Nanobody edits against a dinitrogenase iron-molybdenum cofactor biosynthesis domain-containing protein

The target is a bacterial dinitrogenase iron-molybdenum cofactor biosynthesis domain-containing protein.

Target sequence: MKIGLLCDALGYKLMGAENAGHVKIYTIEDGALHEEEVKRIGDTGKLDVLIGKTMSESVVNSVDADIYLLSGADWVIKALEGYVMGTENMKKYRR

Starting nanobody, numbered sequentially rather than by an antibody scheme: QVQLQESGGGLVQAGGSLRLSCAASGSIFGVLQEGWYRQAPGKQRELLASIDSDGDIKYADSVKDRFTISRDNAKNTVYLQINSLKPEDTAVYYCNSWLRIGPRERRLYWGQGTQVTVSS

Predicted structure:
């Protein structure tokens, strides 16, 4: 499963679609975390999940992924942890 | 190799209490976050409570005042005290742990589940 998070160029800050130029990608297989490089929006390849503080129609239309909003988290790794554990109240984006 | 083992489930009458335990064994560098969940037949698994490495605790609204999560770091064990039980609390109860298992290795583990059955 591939999880993308909207982020800054270094992949540390969780961002909304209006401010993000990049996506941090993680792969989780059998519970093990594998960290991939930061990619530009549009260059991510296939994602199963996309997480951001906010979304735009252009970003939503650029992926075939389940999309979640998490406005209260500032850091990519904390948002990832909240998704993996199911411990954050994320709002699913309606397509 | 890390394993999680739940215990403390069983049959209890309505209004009763149980203390569920989730013990982690194996080589563990650190605990990042732990959670308790349940799944009743025909329903989706739901989060009940979580505790992170900073000690921040969250509860589902449905169990907030009846359930208490706690952790014993020396034993690598997380507990869920479940009080004032109702027949609708009948479910398989699961723990999970987001663990550091090496200097730079993190992994999610699930326990096998423990059955809680509340009779009226």
């Amino acid at each position: 499963m591939k999880i993308g998070l909207l982020c800054d160029a270094l992949g540390y800050k969780l961002m909304g679609a209006e401010n993000a130029g990049h996506v941090k990608i993680y792969t989780i297989e059998d519970g093990a975390l594998h960290e991939e490089e930061v990619k530009r929006i549009g260059d991510t390849g296939k994602l199963d999940v996309l997480i951001g503080k906010t979304m735009s129609e252009s970003v939503v239309n650029s992926v075939d992924a389940d999309i979640y909003l998490l406005s209260g988290a500032d850091w990519v790794i904390k948002a990832l942890e909240g998704y993996v554990m199911g411990t954050e109240n994320m709002k699913k984006y309606r397509r | 190799q890390v394993q999680l083992q739940e215990s403390g489930g069983g049959l209890v009458q309505a209004g009763g209490s149980l203390r569920l335990s989730c013990a982690a064994s194996g080589s563990i560098f650190g605990v990042l976050q732990e959670g308790w969940y349940r799944q009743a037949p025909g329903k989706q698994r739901e989060l009940l409570a979580s505790i992170d490495s900073d000690g921040d605790i969250k509860y589902a609204d449905s169990v907030k005042d009846r359930f208490t999560i706690s952790r014993d770091n020396a034993k690598n064990t997380v507990y869920l005290q479940i009080n004032s039980l109702k027949p609708e609390d009948t479910a398989v109860y699961y723990c999970n742990s987001w663990l550091r298992i090496g200097p730079r290795e993190r992994r999610l583990y699930w326990g096998q589940g423990t059955q809680v059955t509340v009779s009226s």

All structures and binding effects described here come from computation, not from measurement.

1. In the starting binder, Gly35 in CDR1 grazes target Met85, while Trp98 in CDR3 rests against target Leu33, Glu81, Val84 and Met85. What does p.Gly35Glu + p.Trp98His do? Result: The design is predicted to bind worse, and the start remains the running best. No reliable pose emerges. A new charge and a smaller, more polar ring may both suit this largely hydrophobic patch poorly.

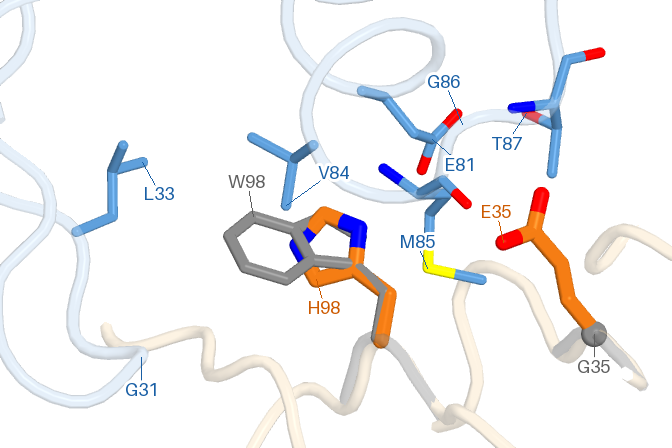
Edits p.Trp98His + p.Gly35Glu on the earlier pose near target Leu33, Val84 and Met85, with old side chains gray, new ones orange and target residues blue. The close-ups each come from a single predicted structure, whose polar contacts are dashed; the text goes by what most predictions agree on, which may be fewer bonds.

2. Binder Arg107 in CDR3 hydrogen-bonds to the backbone of target Asp30 and lies against Ala32. How does p.Arg107Gln fare? Result: Predicted affinity increases, making this the running best. Gln107 sits against target Gly31 and Ala32, and binder Arg104 gains a salt bridge to target Glu35. The shorter, neutral side chain may let the loop settle more comfortably along the target strand.

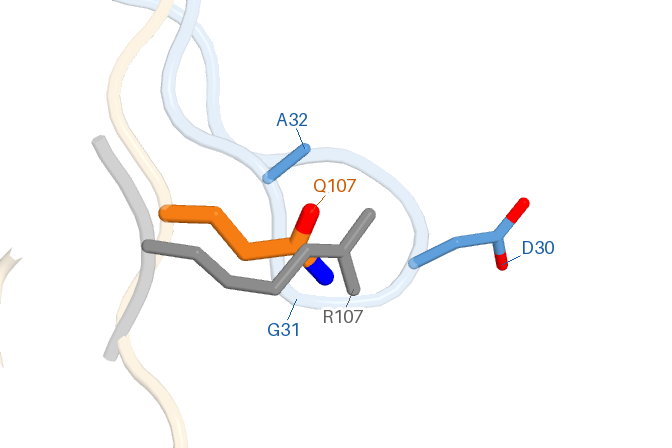
Edit p.Arg107Gln beside target Asp30, Gly31 and Ala32.

3. In CDR3, Glu105 has no steady target contact, Arg106 pairs backbones with target Leu33 and touches Leu33 and Ile77, and Leu108 brushes target Gly31, Val84 and Met85. What follows from p.Glu105Asn + p.Arg106Ile + p.Leu108Ile? Result: The design is predicted to bind far worse and is dropped. It cannot be placed with confidence, so contacts do not explain the loss or single out an edit.

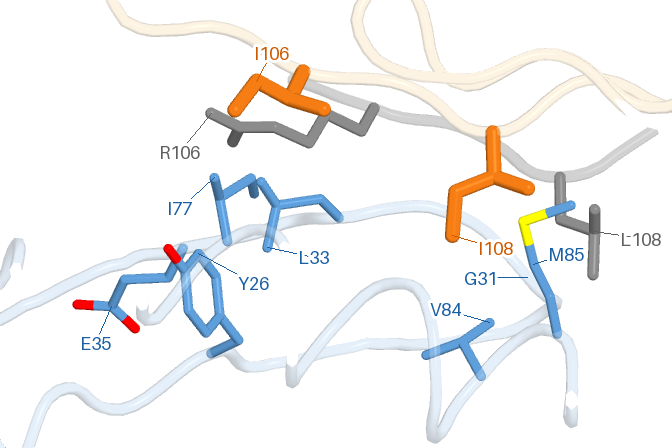
Edits p.Arg106Ile + p.Leu108Ile with target Gly31, Leu33, Ile77 and Val84.

4. Binder Ser53 in CDR2 lightly touches target Lys78. In CDR3, Asn96 grazes target Met85, and Gln107 lies against target Gly31 and Ala32. What is the effect of p.Ser53Tyr + p.Asn96Leu + p.Gln107Tyr? Result: The combination is computed to be strongly unfavorable, and the running best stands. The added bulk might crowd the interface, but there is no dependable pose to confirm this.

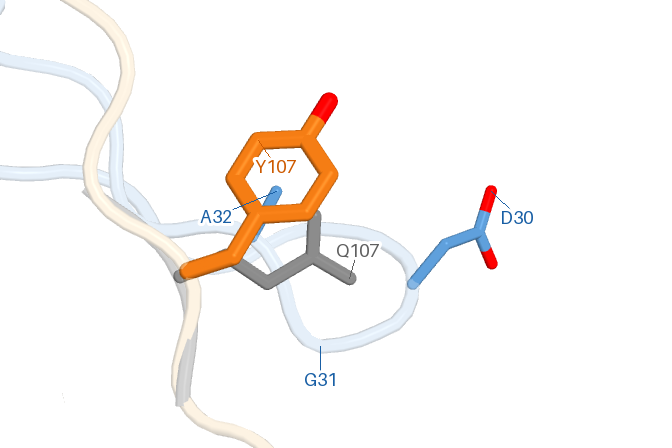
Edit p.Gln107Tyr laid onto the earlier pose, with target Asp30, Gly31 and Ala32.

5. Binder Leu32 in CDR1 leans on target Glu81, and binder Ser53 just reaches target Lys78. How does p.Leu32Tyr + p.Ser53Thr compare with the running best? Result: Predicted affinity decreases, and neither edit is kept. Tyr32 touches and hydrogen-bonds to target Glu81, Thr53 has no steady contact, and the binder adopts a different pose. The rearrangement may cost more than the new hydrogen bond supplies.

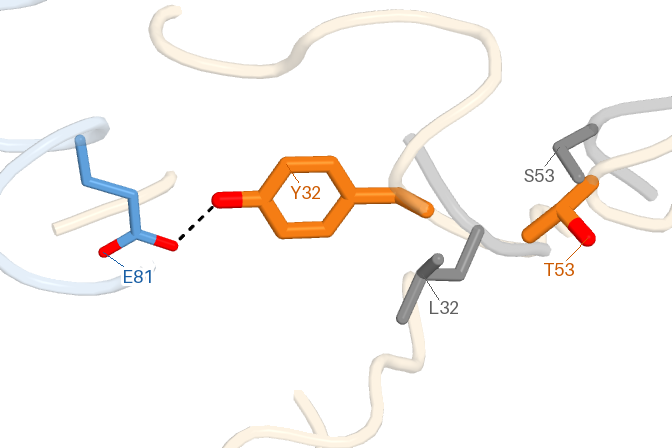
Edits p.Leu32Tyr + p.Ser53Thr with target Glu81, the old binder laid onto the new pose.

6. Glu34 and Gly35 in CDR1 both skim target Met85, while binder Trp98 covers target Leu33, Val84 and Met85. What happens with p.Glu34Phe + p.Gly35Phe + p.Trp98Glu? Result: The edits are predicted to be severely damaging and are discarded. The pose is uncertain. Plausibly, glutamate is a poor partner for the nonpolar patch, and the phenylalanines cannot replace the lost ring from where they sit.

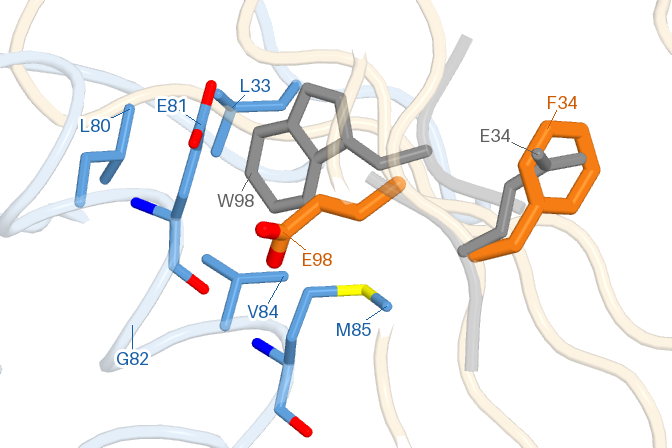
Edits p.Trp98Glu + p.Glu34Phe laid onto the earlier pose, with target Leu33, Val84 and Met85.

7. Binder Ser53 makes only marginal contact with target Lys78. What does p.Ser53Gln do on its own? Result: This design is predicted to bind worse, so serine stays. Gln53 makes the same marginal contact despite its longer reach, and the contacts leave the decline unexplained.

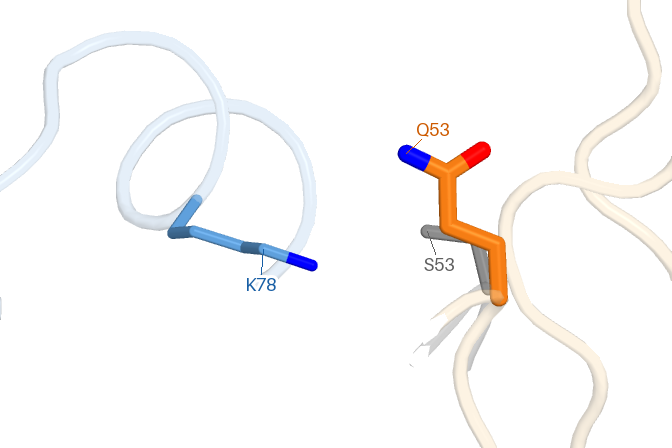
Edit p.Ser53Gln beside target Lys78.

8. Asp54 in CDR2 brushes target Lys78, and binder Glu105 has no lasting partner on the target. How does p.Asp54Asn + p.Glu105Tyr turn out? Result: Predicted affinity decreases sharply, and the running best is unchanged. No trustworthy pose is found. Removing a negative charge near the lysine may contribute, although the tyrosine could also be responsible.

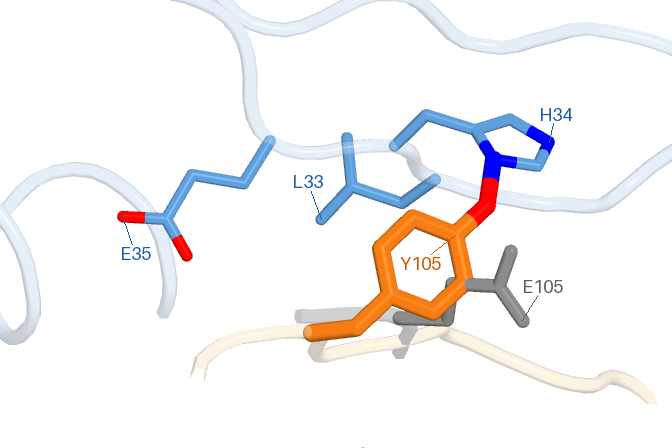
Edit p.Glu105Tyr with target Leu33, His34 and Glu35.

9. In CDR3, Arg104 forms a salt bridge with target Glu35, and Gln107 rests on target Gly31 and Ala32. What comes of p.Arg104Tyr + p.Gln107Leu? Result: The pair is computed to be highly unfavorable and is not kept. The binder has no well-defined placement. Tyrosine cannot supply the positive charge that pairs with target Glu35, a likely cost that cannot be separated from the leucine's effect.

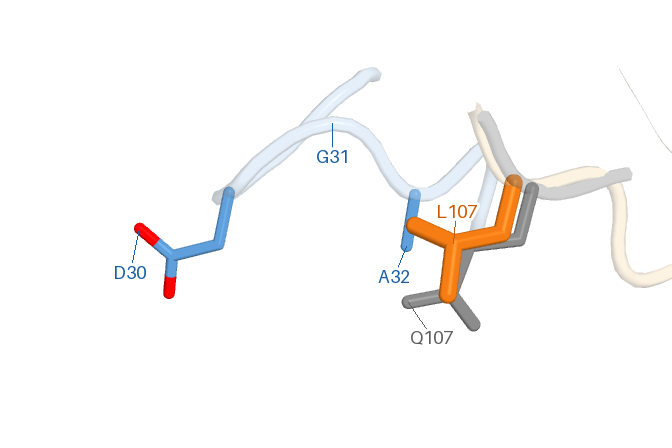
Edit p.Gln107Leu with target Asp30, Gly31 and Ala32.

10. Gln33 in CDR1 touches target Met85 and Thr87 and hydrogen-bonds to the latter. Binder Arg106 contacts target Leu33 and Ile77, pairing backbones with Leu33. How does p.Gln33Ala + p.Arg106Tyr fare? Result: The design is predicted to bind far better and becomes the running best. Ala33 retains contact with target Met85, and Tyr106 keeps both the backbone bond and the packing with target Leu33. Binder Leu32 now meets target Ile77, and binder Asp52 meets target Glu81 despite their like charges. Binder Tyr37 and Trp98 lose their links to target Met85, as does binder Leu47 to target Thr87. The small alanine may let the binder reseat against the helix while tyrosine supports the strand pairing, but neither edit is tested alone.

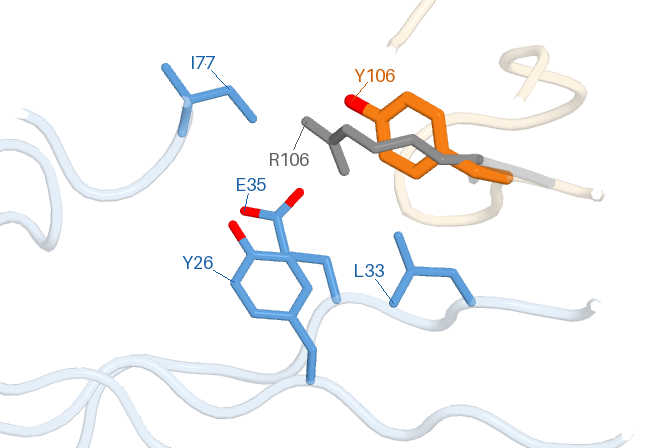
Edit p.Arg106Tyr among target Tyr26, Leu33, Glu35 and Ile77.

11. Ser50 in CDR2 sits just within reach of target Met85 and Thr87. What is the effect of p.Ser50Asn? Result: The edit is computed to be unfavorable, and Ser50 is retained. Asn50 makes fuller contact with target Thr87, so the contacts offer no clear reason for the loss.

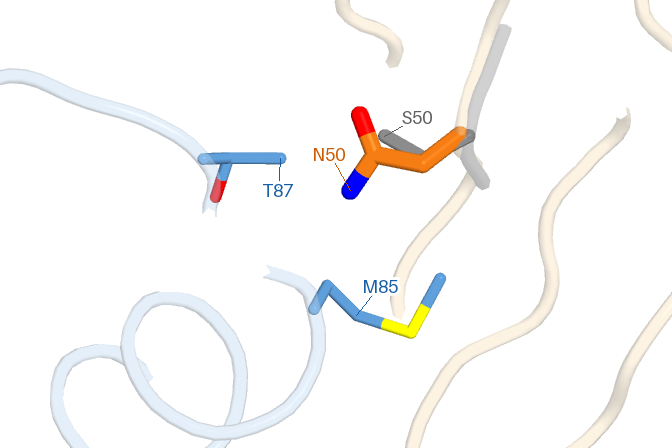
Edit p.Ser50Asn beside target Met85 and Thr87.

12. In the running best, Asp54 and Asp56 of CDR2 each form a salt bridge with target Lys78. What does p.Asp54Lys + p.Asp56Ile do? Result: Predicted affinity decreases greatly, and both aspartates stay. No convincing pose remains. Electrostatics is the likely cause, since the edits strip acidic partners from the target lysine and put a positive charge beside it.

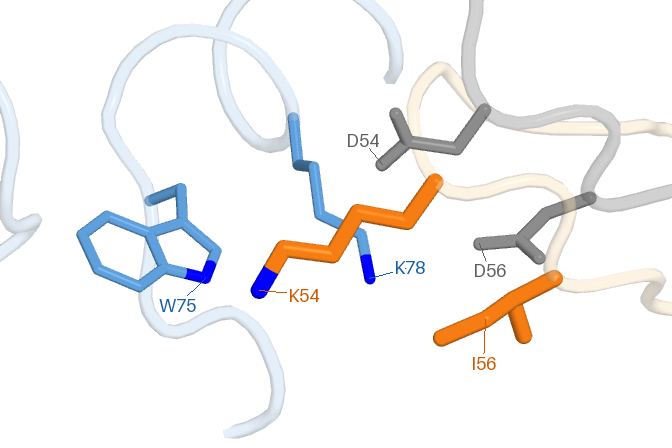
Edits p.Asp54Lys + p.Asp56Ile with target Trp75 and Lys78.

13. Asp52 in CDR2 forms a salt bridge with target Lys78 while pressing against the like-charged Glu81. Binder Trp98 contacts target Gly31, Leu33 and Val84, and binder Leu108 touches and pairs backbones with target Gly31. What follows from p.Asp52Gly + p.Trp98Asp + p.Leu108Thr? Result: These edits are predicted to be very damaging and are left behind. The binding mode is unresolved. Losing the salt bridge and putting a charge on the hydrophobic patch are both plausible causes.

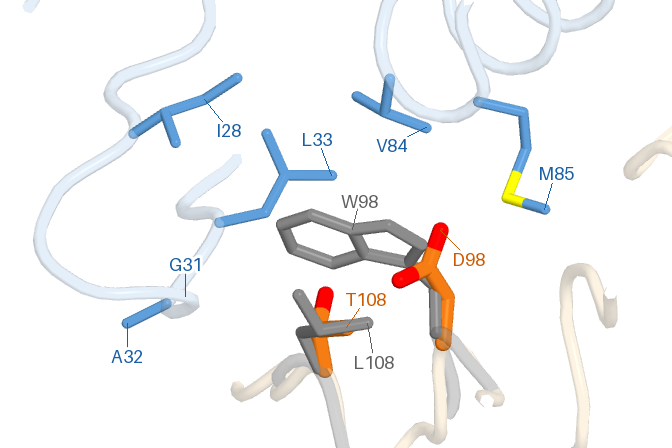
Edits p.Trp98Asp + p.Leu108Thr laid onto the earlier pose, with target Gly31, Leu33 and Val84.

14. Binder Asp52 still pairs with target Lys78 close to Glu81, and binder Leu108 still holds target Gly31. How does p.Asp52Leu + p.Leu108Tyr compare? Result: The design is predicted to bind far worse, so the running best stands. Leu52 lies against target Lys78 and Glu81 without a salt bridge, while Tyr108 preserves the Gly31 contacts. Binder Ser53 gains a backbone hydrogen bond to target Glu81, and binder Asp56 presses on target Lys78 but also nears the like-charged Glu88. The lost attraction to the lysine may outweigh any relief from repulsion, though Tyr108 may share the blame.

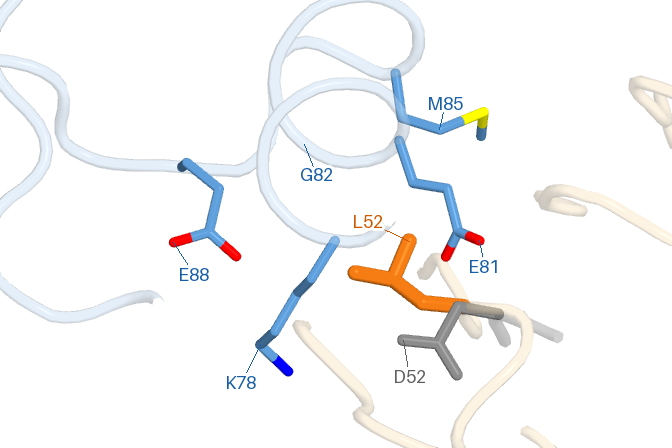
Edit p.Asp52Leu with target Lys78, Glu81 and Glu88.

15. Binder Glu34 grazes target Met85, and binder Tyr106 lies on target Leu33 and bonds to its backbone. What happens with p.Glu34Gly + p.Tyr106Arg? Result: Predicted affinity decreases steeply, and the design is set aside. Gly34 still grazes Met85, and Arg106 keeps the backbone bond but not the packing. Binder Tyr37 regains its bond to target Met85, and binder Leu47 and Ser50 meet target Thr87, while binder Leu32 and Asp52 lose their packing against the helix. This fits a useful role for Tyr106, but glycine might also loosen the binder's own structure.

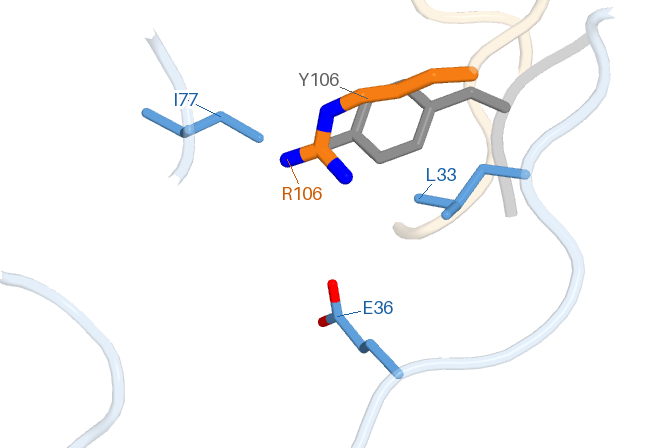
Edit p.Tyr106Arg with target Leu33, Glu36 and Ile77.

16. In CDR3, Trp98 contacts target Gly31, Leu33 and Val84, Glu105 now touches and hydrogen-bonds to target His34, and Gln107 bonds to the backbone of target Gly31 while resting on Ala32. What comes of p.Trp98Phe + p.Glu105Asp + p.Gln107His? Result: The set is predicted to be advantageous and gives the new running best. Phe98 nestles among target Leu33, Leu80, Glu81 and Val84, Asp105 keeps the bond to target His34, and His107 lies on target Gly31 and Ala32. Binder Ala33 reaches target Glu81, and framework Tyr37 and Leu47 recover their links to target Met85 and Thr87, although binder Asp52 and Leu108 lose some packing. The smaller hydrophobic ring may fit better between strand and helix, but its share of the gain is unknown.

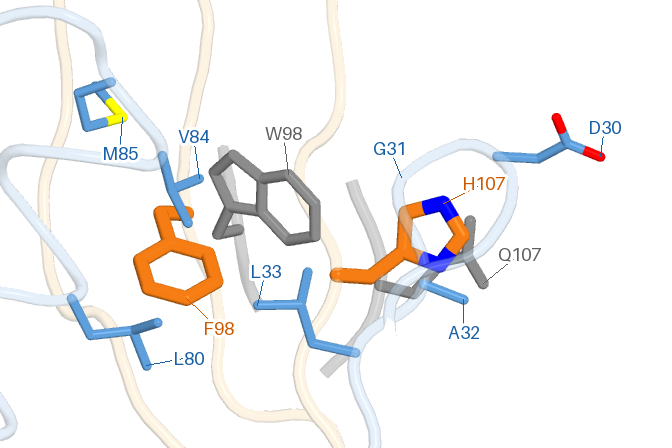
Edits p.Trp98Phe + p.Gln107His with target Gly31, Ala32, Leu33, Leu80 and Val84.

17. Ile28 in CDR1 has no steady target contact, while binder Ser53 now hydrogen-bonds to target Glu81 through both backbone and side chain. How does p.Ile28Asp + p.Ser53Asp turn out? Result: The design is predicted to bind better, and both edits carry forward. Asp28 finds no steady partner, whereas Asp53 forms a salt bridge with target Lys78. Binder Phe98 adds contact with target Met85, and binder Arg104 a salt bridge to target Glu37, while binder Leu32, Asp52 and Asp54 give up some packing. Extra negative charge around the lysine is the likeliest explanation, though an indirect effect of Asp28 is possible.

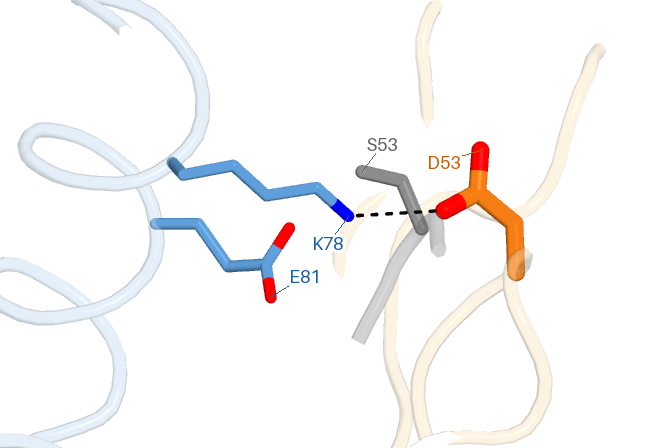
Edit p.Ser53Asp beside target Lys78 and Glu81.

18. Binder Glu34 skims target Met85, and neither Ile57 in CDR2 nor Gly102 in CDR3 touches the target consistently. What does p.Glu34Thr + p.Ile57Leu + p.Gly102Ser do? Result: The edits are predicted to be tolerated, with affinity about unchanged, and the running best stays. Thr34 still skims Met85, Leu57 and Ser102 make no steady contact, and binder Lys58 gains packing against target Thr87. These modest substitutions probably matter little because they hardly engage the target.

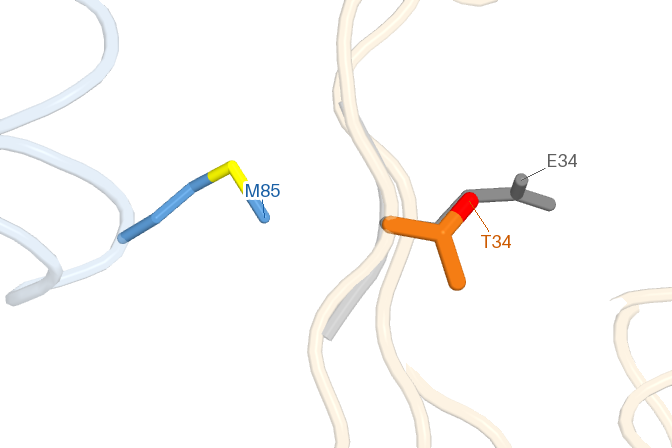
Edit p.Glu34Thr beside target Met85.

The overall best is design 17, which has a confidently modelled interface and is predicted to bind far better than the start. It carries p.Ile28Asp + p.Gln33Ala + p.Ser53Asp + p.Trp98Phe + p.Glu105Asp + p.Arg106Tyr + p.Arg107His.

Final sequence: QVQLQESGGGLVQAGGSLRLSCAASGSDFGVLAEGWYRQAPGKQRELLASIDDDGDIKYADSVKDRFTISRDNAKNTVYLQINSLKPEDTAVYYCNSFLRIGPRDYHLYWGQGTQVTVSS

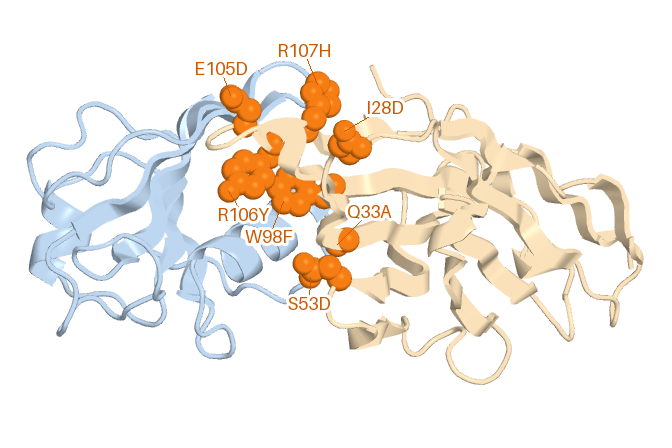
The whole final complex, with the target pale blue, the binder pale orange and side chains that differ from the start as orange spheres.

Against this target, the predictions favor a hydrophobic aromatic residue at binder position 98, facing target Leu33, Leu80, Val84 and Met85. The best design has phenylalanine there, with a small alanine at binder position 33 and Leu32 against target Ile77. They also favor an acidic CDR2, whose Asp52, Asp53 and Asp54 gather around target Lys78 even with target Glu81 close by.

Along target residues 31 to 37, the predictions favor a CDR3 that pairs backbones through positions 104, 106 and 108. Its side chains complement that stretch: positive Arg104 for target Glu35 and Glu37, acidic Asp105 for target His34, aromatic Tyr106 for target Tyr26 and Ile77, polar glutamine or histidine at 107 for target Gly31 and Ala32, and nonpolar Leu108 for target Val84. Binder Tyr37, Leu47, Ser50 and Lys58 complete the interface at target Met85, Thr87 and Glu88.

The predictions disfavor designs with histidine or an acid at binder position 98, with fewer acids near target Lys78, or without Arg104, although these lessons all rest on combined edits. Tested singly, the larger amides Asn50 and Gln53 are each computed to be worse than serine. An added contact or hydrogen bond does not by itself ensure higher predicted affinity.